# Nanobody variants against pyridoxine/pyridoxamine 5'-phosphate oxidase

The target was pyridoxine/pyridoxamine 5'-phosphate oxidase from *Nocardioides* sp.

Target sequence: MGHLDLAALREEYARAGLDEADLAPDPIAMFDRWMGEAHDAIRHDANAMVLSTVGPDLAPSSRMLLLKGVAEDGFVFFTNTASLKGHELAANPRCSLLFPWHPLERQVRVDGVAAPLPRADVEAYFASRPRASQLGAWASHQSEVVSGRAELEAAYAAAEVRYPDQVPTPEEWGGYVVRPEVVEFWQGRTGRLHDRLRYRRTPGGWVTERLAP

Starting nanobody, numbered sequentially along the chain: QVQLVESGGGLVQAGGSLRLSCAASGRGSRFYTMGWFRRAPGKEREFVATINRDDGNTFYTDSVKGRFTISRDHAKNTVSLQMNSLRPEDTAVYYCAATYFDPPSPNEKYYRYWGQGTRVTVSA

In silico complex, binder last:
């Protein structure tokens, strides 16, 4: 690990650009490469992404989440399924993920279809969280109005008494895997047209295409 | 590209100790979670221990708690597993594994980077 100058690293990537010959055989492999470079360059939350969902009225909504894993079947995150995003995904599983890697003048966009993770995976994730976070999940309902902080503290204390040892996973905690259908890699260039290369899923695998900026 | 290289395996008598080390190198080798899995003869690979980069949180499978200690040296970009009070059932090939994320530790499907393994044999 080096403490490379971020400005020098940004200039290196912008000067080199992104050519078709640089692409990995599939978008997951390509994402892994760019994710690693982002982790090298970005101190905090390189795995932060914007999830966009569409409700029954076709209105879009977006929020920031942390990507929690990448597996053969896609991009994994965990969330409260009773939230707005959970309700929208239940009604319409089509969604997008956007990775805004501005320090490298990069972006990745994933368009795909979300599916619920198996309950066993969700429970394993919940069990791996610190106890305070587990109890907090029982004490709060995301996006609901509370009377004040004292109500949250009382609910937390009640959960602590209720679950002195293992804290079970709340039913409304869940996870999703987003199976990618289109993945676009965007690389800014210093003083030139930016590179946009995308993978598009086909019956035979993936095709790659260059897009106009 | 990214490489994970294990070292420190060998033959040891029951009750003894070994220290495994894994060096991560290459572009993209600053992983968030690193750790160890093991495969005993005739068995599936199983989780042993992991450690997170930023908060230093550690996780251990039950059978090694109190005997194994995982640690990480960020300057050297290495992860180590100090294995004490070794038992014959600890005999396995030990694999270094890594991910950019904070996934549930027991599920190997979330670890996309692996070393070639180092053999540990614990004789009775």

All structures, and all gains, losses and neutral effects described here, were computed rather than measured.

## 1. G28R/R30M/Y113M

G28R/R30M/Y113M was predicted to weaken binding relative to the starting design. In CDR1, Arg28 kept the backbone hydrogen bond to target Asp40, while Met30 traded packing against target Met1 and Asp40 for a backbone hydrogen bond to His39. In CDR3, Met113 lost a marginal contact with target Asp32. Binder Arg27 also shifted from target Glu12 and Tyr13 toward Gly36 and Asp40. That rearrangement may have been costly, but no single edit could be blamed.

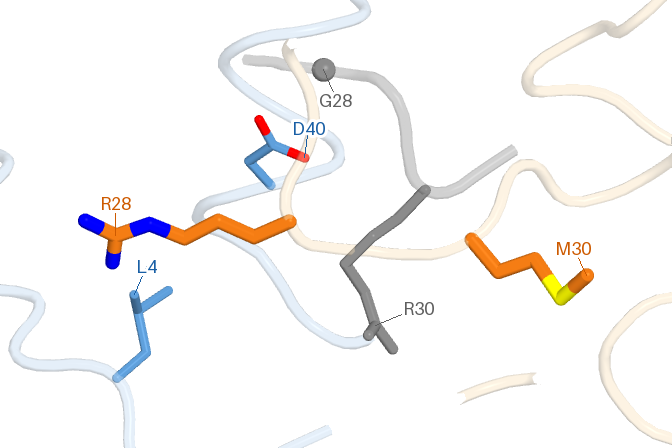
G28R and R30M near target Leu4 and Asp40, with the old binder superposed on the new pose, old side chains in gray, new ones in orange and target residues in blue. These views use one predicted model apiece and draw its polar contacts as dashes; the description keeps to bonds found in a majority of the models.

## 2. R112L

The CDR3 edit R112L was computed to be highly unfavorable. Binder Arg112 had formed a salt bridge with target Asp32 and lain against Val70, whereas the mutant could not be placed reliably on the target. Leucine is shorter and uncharged, so loss of the ion pair was a likely cause.

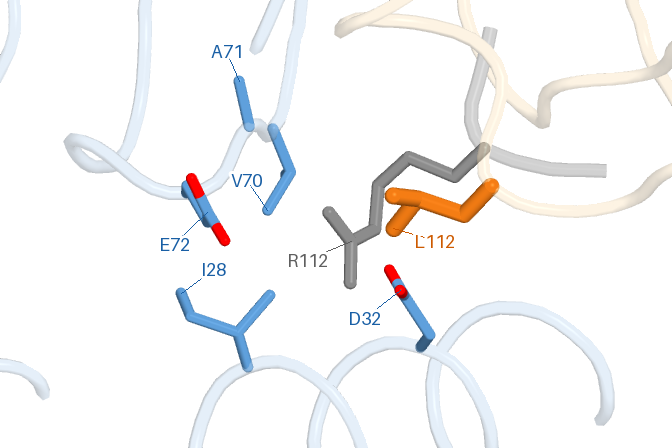
R112L beside target Ile28, Asp32 and Val70.

## 3. K109H

K109H was expected to give a weaker binder. The salt bridge from CDR3 Lys109 to target Asp121 gave way to a glancing contact with target Ala71. Histidine, shorter and mostly neutral, probably served this acidic region less well.

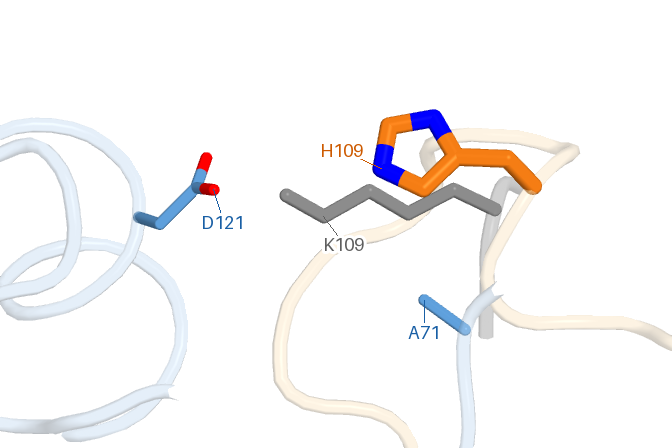
K109H with target Ala71 and Asp121.

## 4. F59M/P104E/Y113H

Together, F59M/P104E/Y113H were predicted to weaken binding greatly. Binder Phe59 had rested on target Ser128, binder Pro104 on target Phe78, Ala124 and Tyr125, and binder Tyr113 had grazed target Asp32. No dependable pose emerged for the mutant. Placing a carboxylate in proline's largely nonpolar site was a plausible penalty, although the edits were not separated.

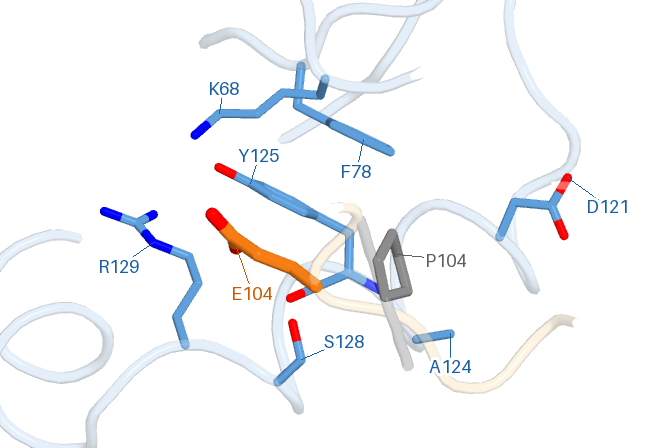
P104E, superposed on the earlier design's pose, among target Phe78, Asp121, Ala124 and Tyr125.

## 5. Y100L

The Y100L mutant was expected to be a much weaker binder. Tyr100 in CDR3 had covered Met35, Gly36 and His39 on a target helix, and with leucine the binding pose became uncertain. A broad ring probably fitted the flat surface over the glycine better than a branched side chain.

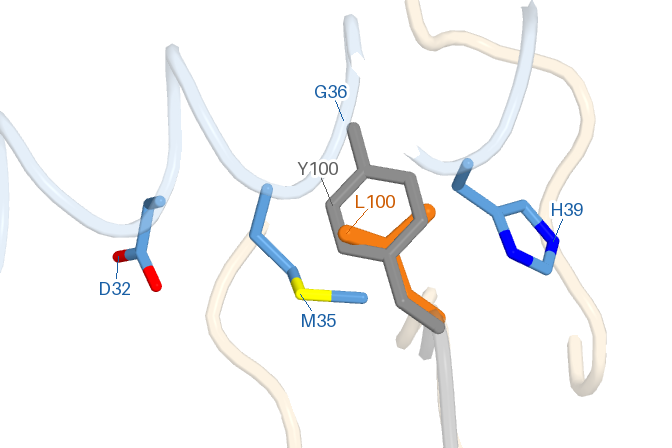
Y100L against target Met35, Gly36 and His39.

## 6. Y113N

Y113N left predicted binding essentially unchanged, and the starting design remained the running best. Binder Tyr113 had only brushed target Asp32, and asparagine made no lasting contact, suggesting that little depended on this side chain.

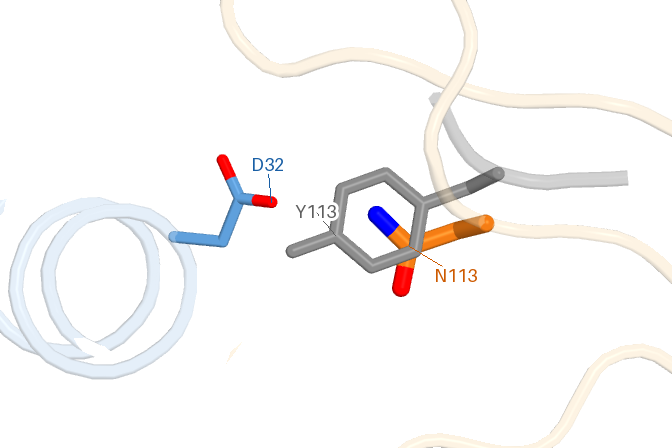
Y113N near target Asp32.

## 7. N57Y

N57Y was predicted to strengthen binding, and the mutant became the running best. Asn57 in CDR2 had scarcely reached target Pro130. Tyrosine packed against that proline and hydrogen-bonded to the backbone of target Ser128, while binder Pro106 gained contact with target Ala124. The larger side chain apparently spanned a gap, offering both a ring and a hydroxyl.

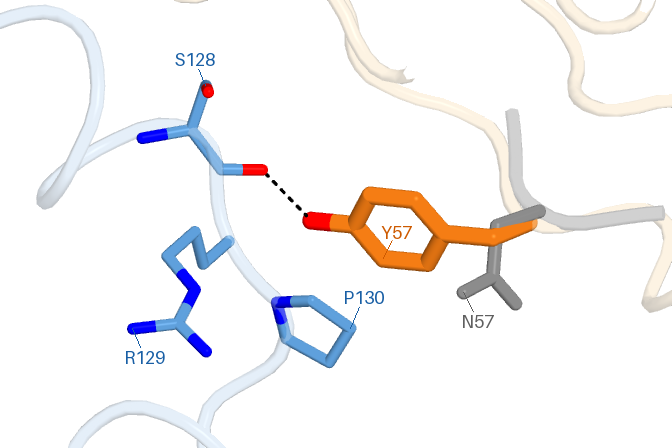
N57Y with target Ser128, Arg129 and Pro130.

## 8. G28N

Added to N57Y, G28N was computed to be favorable and was carried forward. Binder Asn28 retained the backbone hydrogen bond to target Asp40 and added packing against Gly36, Glu37 and Asp40. A small polar side chain plausibly filled space that glycine had left on this acidic helix. Elsewhere, binder Lys109 switched its salt bridge from target Asp121 to Asp73.

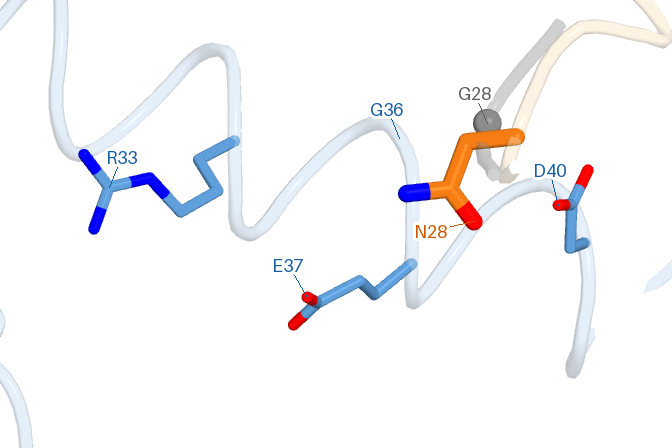
G28N against target Gly36, Glu37 and Asp40.

## 9. N52R/F101L/P103I

The N52R/F101L/P103I mutant was expected to be a stronger binder and became the running best. In CDR2, Arg52 hydrogen-bonded to the backbone of target Ser128, where asparagine had made no stable contact. In CDR3, Leu101 kept phenylalanine's packing on target Met35 and Leu67 through Val70, but not on Asn47. Binder Ile103 exchanged proline's backbone hydrogen bond with target Arg129 for packing on Lys68, Gly69 and Phe78.

Binder Asp102 also gained a salt bridge to target Lys68, while binder Tyr57 lost its hydrogen bonds to the target backbone. Better coverage of the target strands may have outweighed that loss, but the gain could be assigned only to the edits as a group.

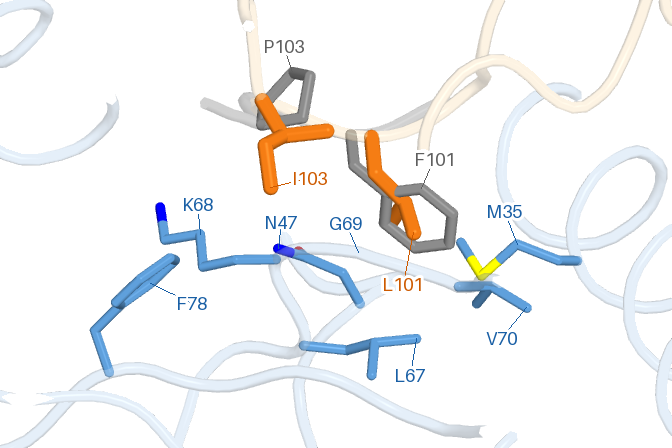
F101L and P103I among target Met35, Leu67, Lys68, Gly69, Val70 and Phe78.

## 10. D102W

D102W was predicted to weaken binding sharply. The salt bridge from binder Asp102 to target Lys68 was replaced by a hydrogen bond between their backbones, and binder Leu101 and Ile103 lost packing on target Lys68 and Gly69, respectively. Both the missing charge and tryptophan's bulk may have contributed.

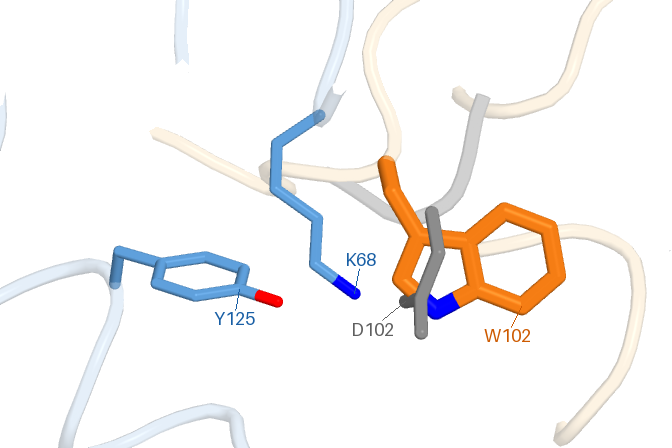
D102W near target Lys68 and Tyr125.

## 11. R53Q

The CDR2 edit R53Q was computed to be neutral and was not retained. Glutamine lost the hydrogen bond from binder Arg53 to target His39 and found no steady partner, implying that the bond added little.

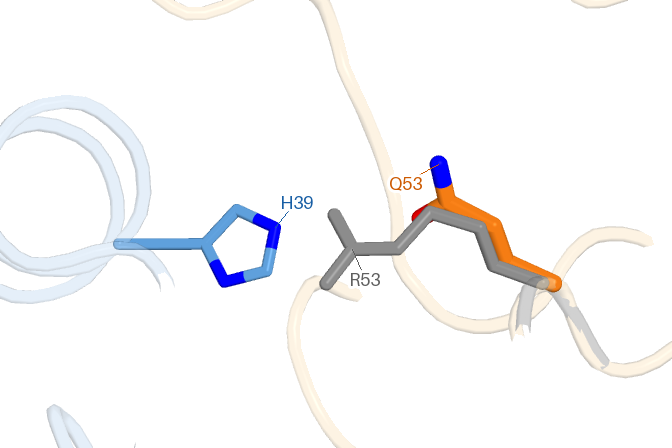
R53Q beside target His39.

## 12. R53Y

With R53Y, predicted binding stayed about level, and the running best was kept. Tyrosine also gave up the bond to target His39 without replacing it. Tolerance of such different side chains suggested a permissive position.

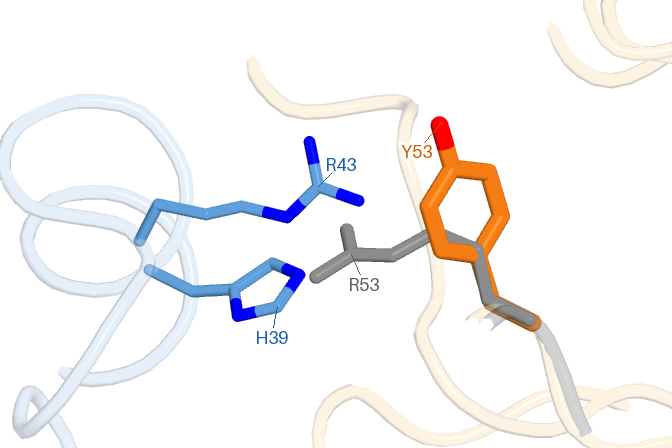
R53Y near target His39 and Arg43.

## 13. Y57N

The reversion Y57N was computed to be unfavorable. Binder Tyr57 had packed against target Ser128, whereas asparagine only skimmed Ser128 and Pro130. Binder Arg52 lost its hydrogen bond, and binder Ile103 shifted from target Gly69 and Phe78 to Tyr125. Tyrosine thus seemed useful even without its earlier hydrogen bonds, perhaps because its bulk helped seat the loops.

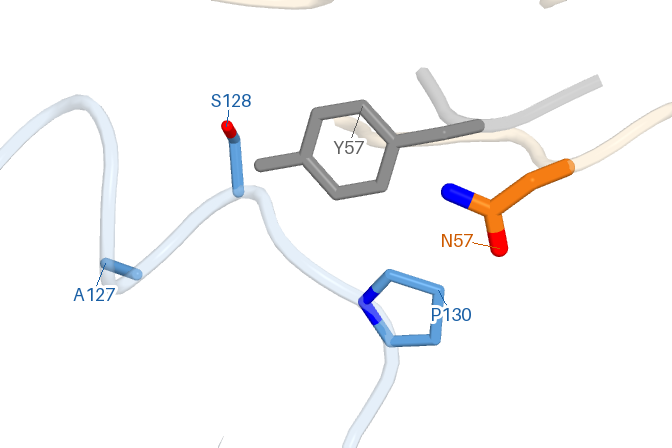
Y57N with target Ala127, Ser128 and Pro130.

## 14. R27I/N28Q/R52Y

R27I/N28Q/R52Y was expected to yield a weaker binder. Binder Ile27 lost arginine's salt bridge to target Glu12 and hydrogen bond to Tyr13. Binder Gln28 preserved the packing of asparagine, and binder Tyr52 kept the bond to target Ser128 while adding contact with Pro130. The contacts pointed to the loss of Arg27, although no mutant tested it alone.

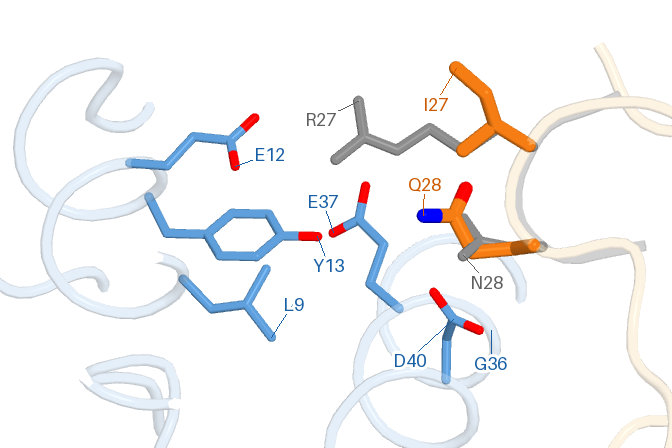
N28Q and R27I near target Glu12, Tyr13, Gly36, Glu37 and Asp40.

## 15. P104L

P104L was predicted to weaken binding. Binder Pro104 had packed against target Ser128, and leucine made a backbone hydrogen bond there instead. Binder Arg52 and Tyr57 both lost contact with that serine. Proline's compact, rigid ring may have held CDR3 in a shape that let CDR2 engage alongside it.

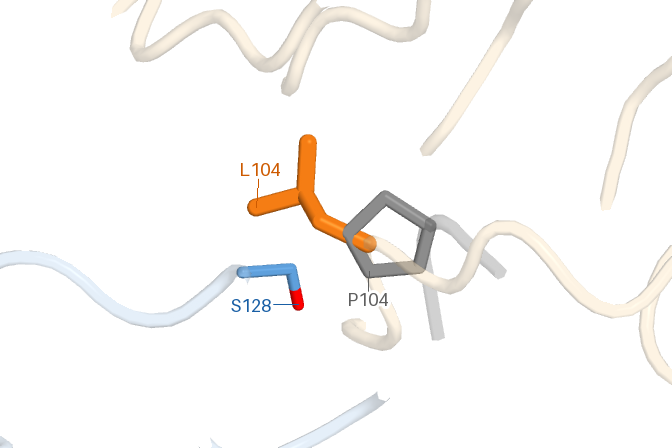
P104L beside target Ser128.

## 16. R30S

R30S had no appreciable effect on computed binding and was not adopted. Both residues at binder position 30 hydrogen-bonded to target His39 through their backbone, which probably explained why the side chain could change.

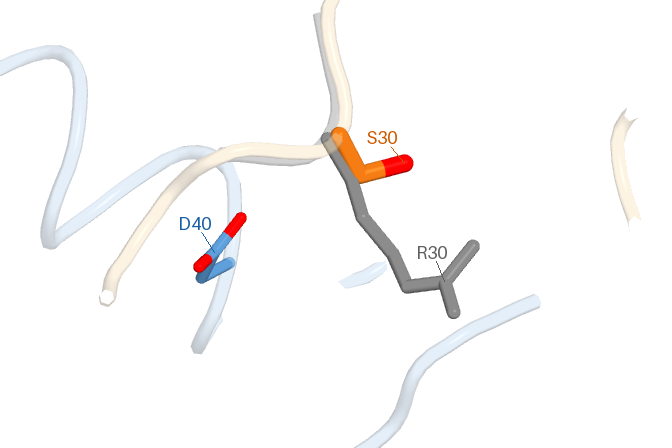
R30S near target Asp40.

## Final design and target preferences

The best design was mutant 9, which carried G28N/N52R/N57Y/F101L/P103I and was predicted to bind far more strongly than the starting nanobody.

Final sequence: QVQLVESGGGLVQAGGSLRLSCAASGRNSRFYTMGWFRRAPGKEREFVATIRRDDGYTFYTDSVKGRFTISRDHAKNTVSLQMNSLRPEDTAVYYCAATYLDIPSPNEKYYRYWGQGTRVTVSA

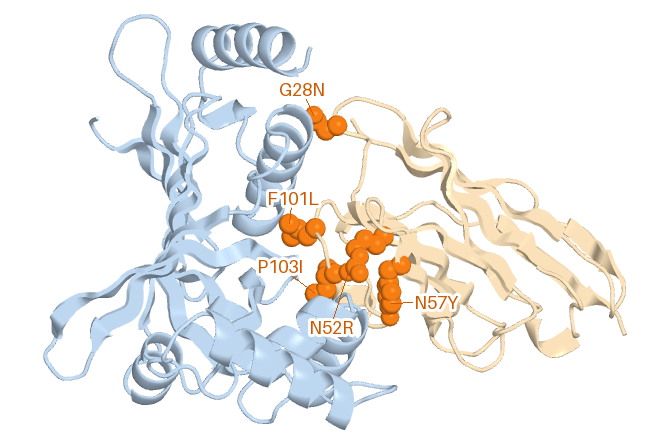
The final complex, with the target in pale blue, the binder in pale orange and side chains that differ from the start as orange spheres.

The predictions favored an interface centered on CDR3, with nonpolar packing flanked by complementary charges. An aromatic residue at binder position 100 suited the target helix around Gly36, and proline suited binder position 104. Aliphatic Leu101 and Ile103 covered the target strands around Gly69 and Phe78, although they were introduced only together with Arg52. The preferred charges were binder Arg112 against target Asp32, binder Asp102 against target Lys68, binder Lys109 near target Asp73 or Asp121 and, less certainly, binder Arg27 against target Glu12.

Around this core, the predictions favored side chains that reached the target surface: asparagine over glycine at binder position 28, and tyrosine over asparagine at 57. Binder positions 30, 53 and 113 tolerated the single edits tried, without gain. The changes most clearly disfavored were hydrophobic replacements of binder Asp102 or Arg112 and loss of the ring at Tyr100, followed by replacement of Pro104, Lys109 or Tyr57.